# Tuning a minibinder against a CRP/FNR family regulator

The target is a CRP/FNR family transcriptional regulator from Neolewinella, possibly a single domain of it: MELNAAYIRRHLPGIQDDLLIEDLVEHGVLQSFPAGQIVLTDQQYIDYVPLITKGGVKVVRHTEDHHQLFLYFLRPGETCAMTLSSCLKRETSKVRAKTIAETEIVLLPVGRVYYYTRHFAGWNEYSLQSFRLKFDSILSAFEGMAFAPLEERTASYLRDIANISASKEITITHGALAEDLGASRVGMSRILKRLEEAGVLHLGRGSITLSSLQG

The starting binder has 70 residues: MRRRDDRFRRRRQRRRRRRAIRRFRRIARRFRAALRAVSRGDGSPDFETSVEKLSSALESLMDLLEELRR

The binder lays two helices, joined by a loop, across a mostly helical site. A hydrophobic stripe of target residues runs through L128, F131, F135, I138, F142 and M145, with charged R61, K89, K94 and R132 along its edges.

All structures and binding effects here are inferred by computation, not observed. Each variant makes swaps in the binder and is compared with the reference, the best design so far.

## R17Y and V51F

Problem: What happens with an aromatic swap in each helix, R17Y and V51F?

Solution: The pair is expected to hurt. Binder R17 hydrogen-bonds to the backbone of target M145 and A146, whereas tyrosine merely rests against A146. F51 meets the same target residues as valine, L88 and F131, so its bulk finds no new partner.

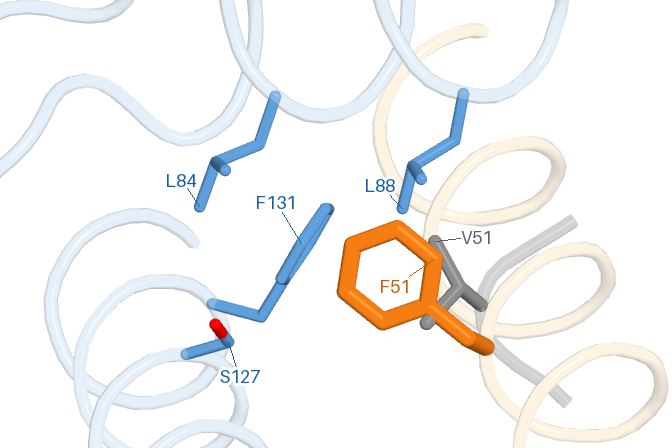
V51F near target L88 and F131, with the old side chain gray, the new one orange and target residues blue. In every panel, a dashed line is a polar contact in that particular model; the text goes by what most predictions agree on, which may be fewer bonds.

## L54G and L68A

Problem: How does trimming helix 2 with L54G and L68A fare?

Solution: The modelled interaction gets weaker. Position 54 nearly lets go of target F131, and position 68 keeps target F142 but loses M145 and A146. Less hydrophobic surface is probably buried, and glycine may also loosen the helix.

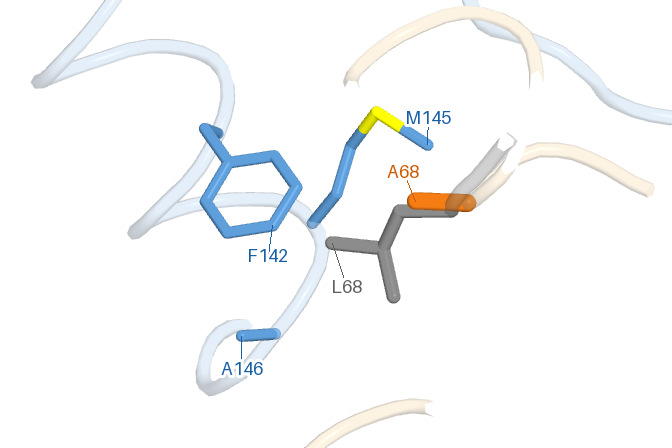
L68A beside target F142, M145 and A146.

## A28L and E66Q

Problem: What about A28L in helix 1 with E66Q in helix 2?

Solution: This is predicted to be harmful. Like alanine, L28 touches only target F135. Q66 keeps target T63 but loses L69, and gives up a negative charge that may suit nearby target R61.

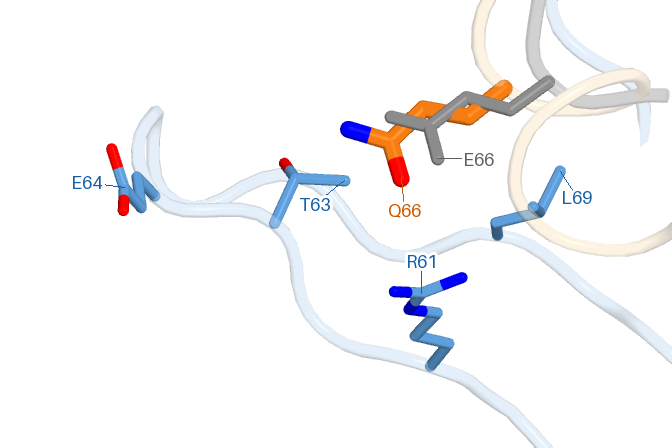
E66Q with target R61, T63 and L69.

## A20L and M62V

Problem: What follows from A20L in helix 1 and M62V in helix 2?

Solution: The modelled interaction gets much stronger, and this becomes the reference. L20, like alanine, only grazes target F142. V62 keeps methionine's partners, target L71, M82 and I138, and adds R61. A compact, less flexible side chain may fit better here, but these modest contact changes hardly explain so large a gain.

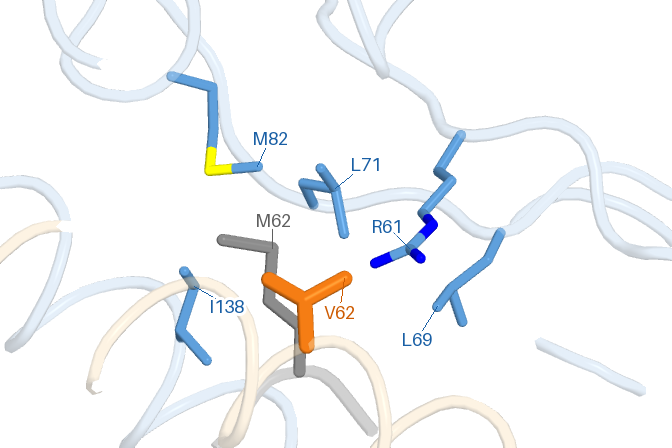
M62V among target R61, L71, M82 and I138.

## S55A, L58F and L65Y

Problem: How do S55A, L58F and L65Y, all in helix 2, work out?

Solution: They are expected to help, and all are carried forward. A55 trades a hydrogen bond to target S85 for contact with F131. F58 keeps leucine's partners and adds target A81 and K134. Y65 adds target L71 and hydrogen-bonds to the backbone of target F70. The rings plausibly fill spare room, though no swap can be credited alone.

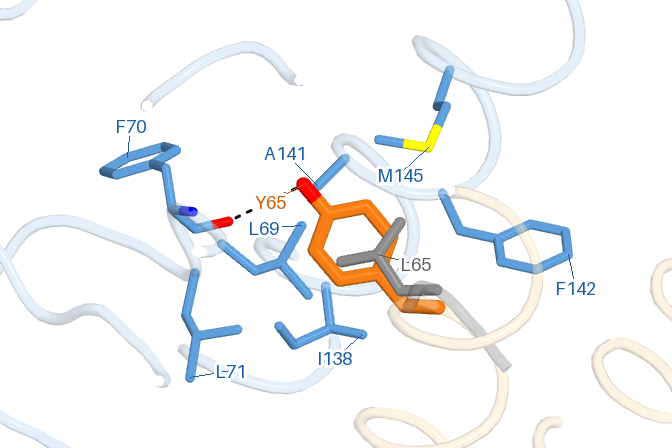
L65Y with target L69, F70, L71, F142 and M145.

## D42P and S50N

Problem: What do D42P in the loop and S50N in helix 2 do?

Solution: The variant is predicted to be harmful. Neither original residue has a steady contact. P42 now reaches target R118, while N50 stays unengaged. Elsewhere, binder F58 loses target I138 and binder L35 loses R132, hinting at a less favorable seating.

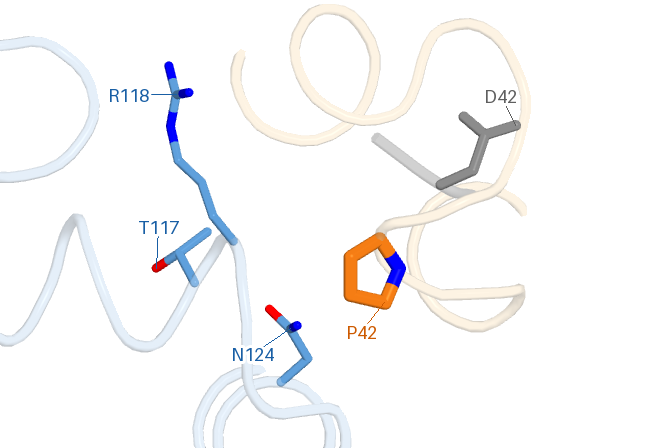
D42P near target T117, R118 and N124, with the old binder laid onto the new pose.

## L54K and E66Y

Problem: Does helix 2 gain or lose from L54K and E66Y?

Solution: It loses, as the modelled interaction gets weaker. K54 leaves target F131 and only brushes L128, a poor setting for a charge. Y66 still lies against target T63 and L69 but cannot keep glutamate's salt bridge to target R61.

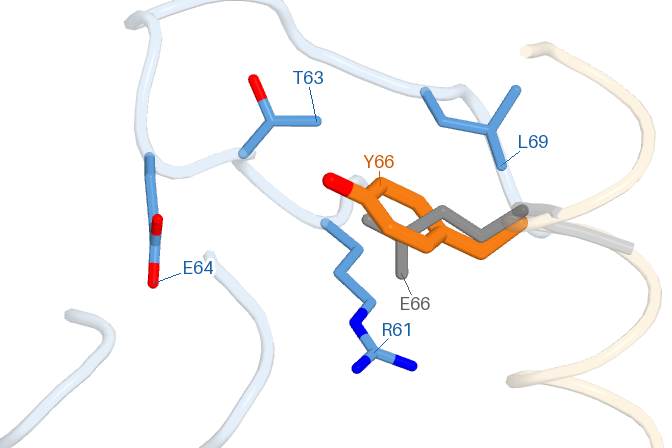
E66Y near target R61, T63 and L69.

## L20Y and E59W

Problem: What comes of L20Y in helix 1 and E59W in helix 2?

Solution: They are expected to hurt badly. Y20 settles against target F142, and W59 reaches target R61 and V95. But binder E59 made salt bridges to target K89 and K94 and a hydrogen bond to S85. Losing those probably outweighs the new packing.

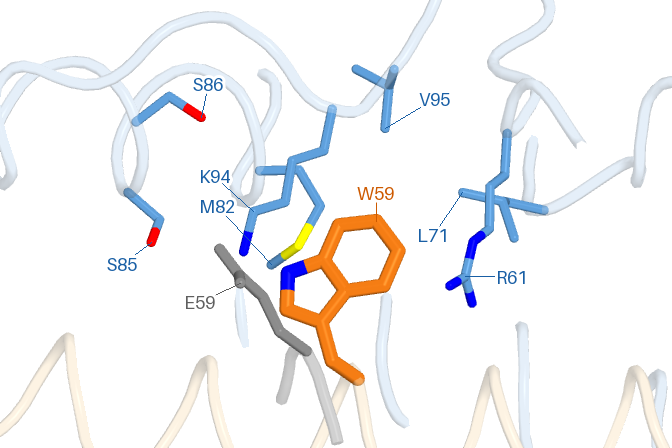
E59W with target R61, M82, S85, K94 and V95.

## I21M, L35Y and R69E

Problem: How do I21M and L35Y in helix 1 combine with R69E at the binder's tail?

Solution: The modelled interaction gets far weaker. M21 still meets target F142 and F147, and Y35 still meets L128 and R132. Position 69 loses target G182 and its hydrogen bonds to the backbone of target Q68 and E179. Its new negative charge may also be unwelcome near E179.

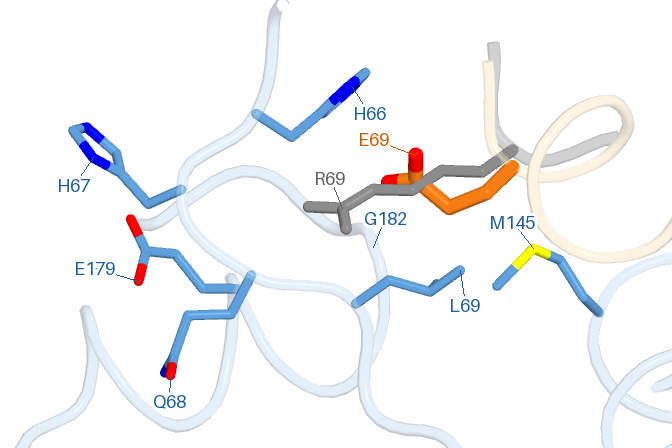
R69E near target Q68, M145, E179 and G182.

## S39Q, F47I and E48M

Problem: What is the effect of S39Q, F47I and E48M, on either side of the loop?

Solution: They are predicted to be harmless but no real help, so the reference stays. Position 39 remains marginal. I47 loosens phenylalanine's hold on target T117 and N124, while M48 gains firmer contact with target T117 and R118. These changes may cancel.

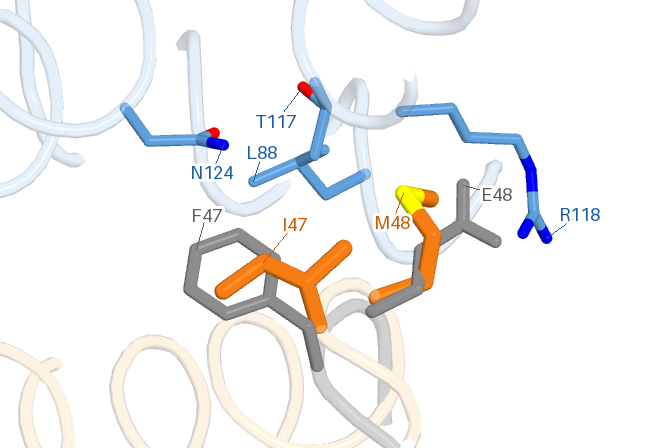
E48M and F47I near target T117, R118 and N124.

## S39W, Y65V and R69Y

Problem: What if S39W in helix 1 joins Y65V and R69Y in helix 2?

Solution: The combination is predicted to be very harmful. W39 engages target L128 and Q129, and Y69 exchanges arginine's hydrogen bonds for contact with target T63 and H67. V65 loses target L71, A141, M145 and the F70 hydrogen bond, probably leaving a gap those additions cannot offset.

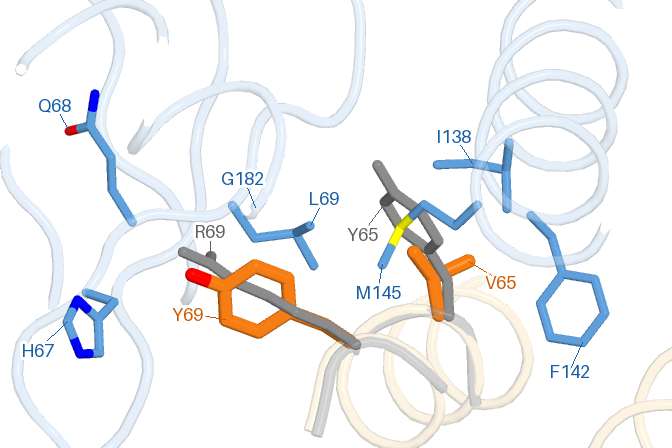
R69Y and Y65V with target H67, L69, F142 and M145.

## V38L, D42P and R69S

Problem: How do V38L, D42P and R69S, in helix 1, the loop and the tail, fare together?

Solution: The modelled interaction gets stronger, giving a new reference. L38 keeps valine's contact with target L128. P42 now nestles against target A121 and E125, with a backbone hydrogen bond to N124. Since D42P also appeared in a losing variant, its value may depend on its companions. S69 keeps target L69 and M145 without arginine's hydrogen bonds, so those appear dispensable.

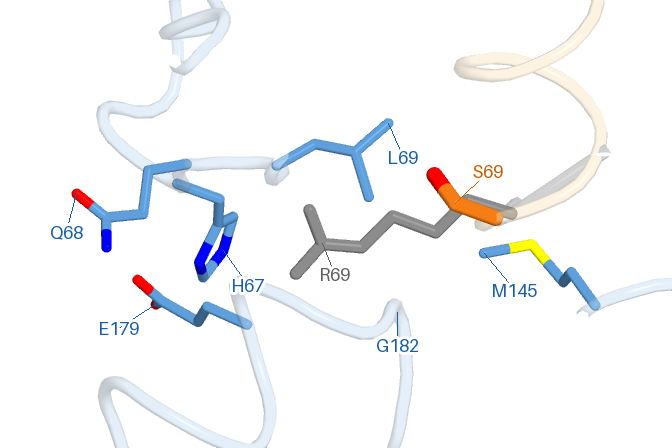
R69S near target Q68, L69, M145 and E179.

## R4L and L35D

Problem: What do R4L and L35D do in helix 1?

Solution: They are expected to hurt. Position 4 has no steady contact either way. D35 forms a salt bridge with target R132 but abandons L128, and binder P42 loses its hydrogen bond to target N124. The charge pair seems a poor trade for hydrophobic cover.

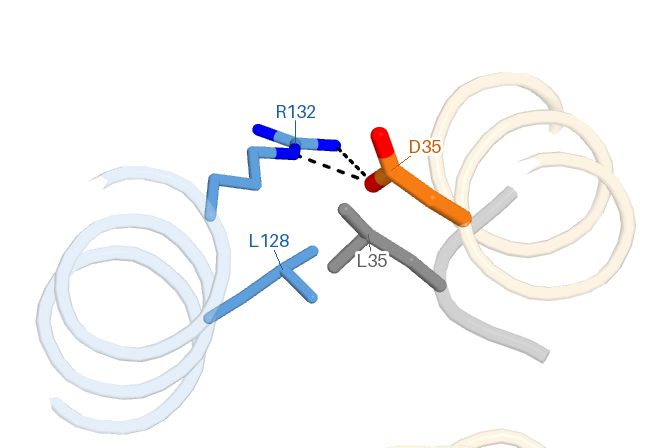
L35D beside target L128 and R132.

## R32L and L61F

Problem: What about R32L in helix 1 and L61F in helix 2?

Solution: The modelled interaction gets much weaker. Binder R32 leans on target F135, a contact leucine loses. F61 keeps F135 and adds target I138. The ring may crowd this spot, but the contacts do not account for the size of the drop.

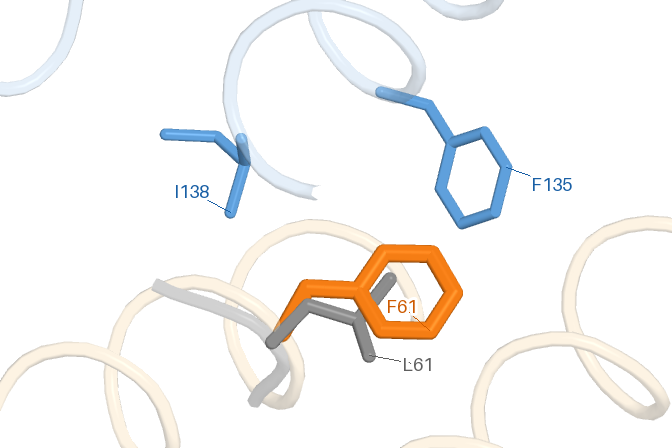
L61F beside target F135 and I138.

## I21S, A28T and L35D

Problem: How does helix 1 respond to I21S, A28T and L35D?

Solution: These swaps are predicted to be strongly harmful. S21 loses target F142, A146 and F147, and T28 only skims F135. D35 again trades target L128 for the R132 salt bridge. Polar side chains appear ill suited to this greasy stripe.

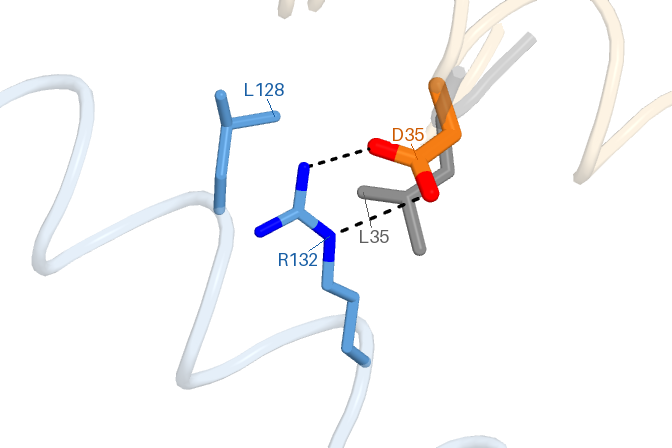
L35D with target L128 and R132.

## A28T, S44G and S60E

Problem: What happens with A28T in helix 1, S44G in the loop and S60E in helix 2?

Solution: The set is expected to hurt. T28 keeps alanine's contact with target F135, and positions 44 and 60 have no steady contact before or after. The contacts leave this unexplained, though threonine suits helices less well than alanine.

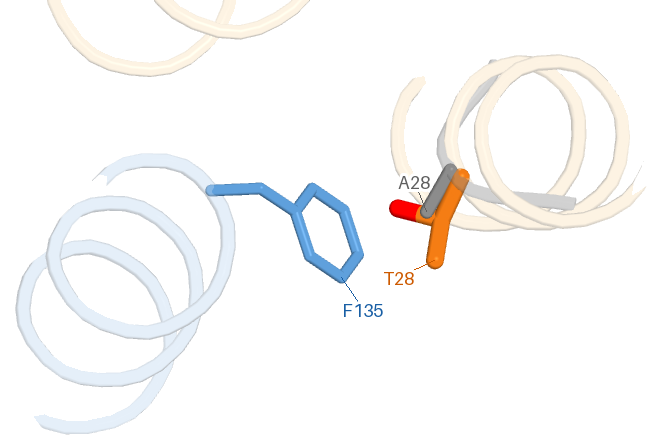
A28T beside target F135.

## E48W and S69I

Problem: How do E48W and S69I, at opposite ends of helix 2, turn out?

Solution: The modelled interaction gets far weaker. W48 keeps target T117 and adds L88, while I69 has serine's partners, target L69 and M145. Binder P42 loses target E125, and binder F47 loses T117. Tryptophan may be displacing its neighbors, although the swaps are not tested separately.

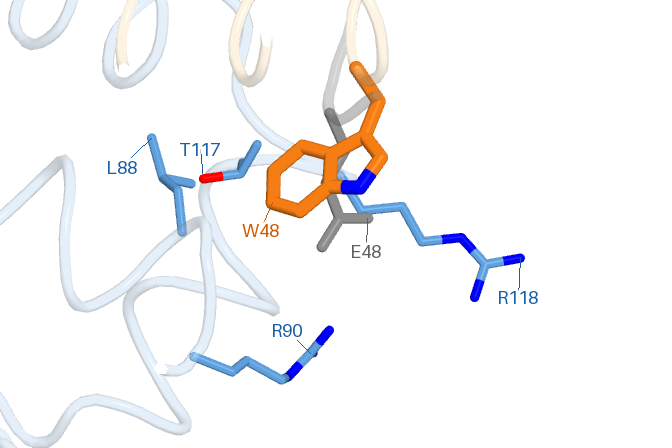
E48W near target L88, T117 and R118.

## What this target wants

The best design carries A20L, V38L, D42P, S55A, L58F, M62V, L65Y and R69S. It is predicted to bind far better than the start, with a confidently modelled interface.

Its sequence is: MRRRDDRFRRRRQRRRRRRLIRRFRRIARRFRAALRALSRGPGSPDFETSVEKLASAFESLVDLYEELSR

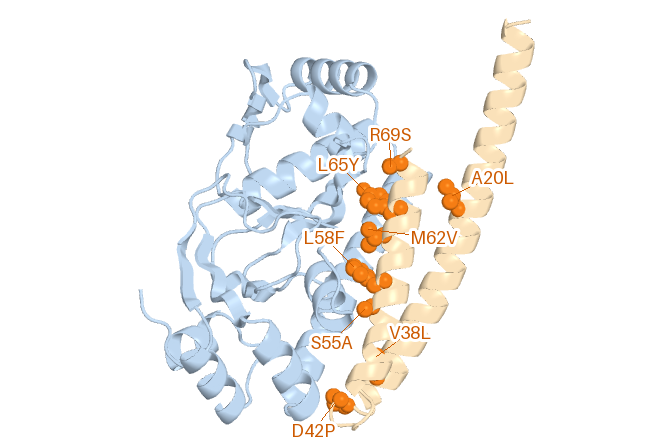
The final complex, with the target pale blue, the binder pale orange and side chains that differ from the start as orange spheres.

Most swaps come in groups, so advice on single positions is an inference. The predictions favor hydrophobic cover along the target's stripe, supplied by binder I21, F24, F31, L35, L54, L61 and L68. They favor small alanines at binder positions 28 and 55, compact valine at 62, and aromatics at 58 and 65, where tyrosine also bonds to the target's backbone. Proline at 42 can seat the loop against target N124, depending on context.

At the edges, the predictions favor keeping binder E59 for target K89 and K94, binder E66 for target R61, and the binder's arginines at 17 and 32. Serine suffices at binder position 69.

They argue against shrinking the hydrophobic anchors, placing polar or charged residues at binder positions 21, 35 or 54, and exchanging the edge glutamates for rings. A bulkier side chain that touches more of the target is often still part of a design predicted to bind more weakly.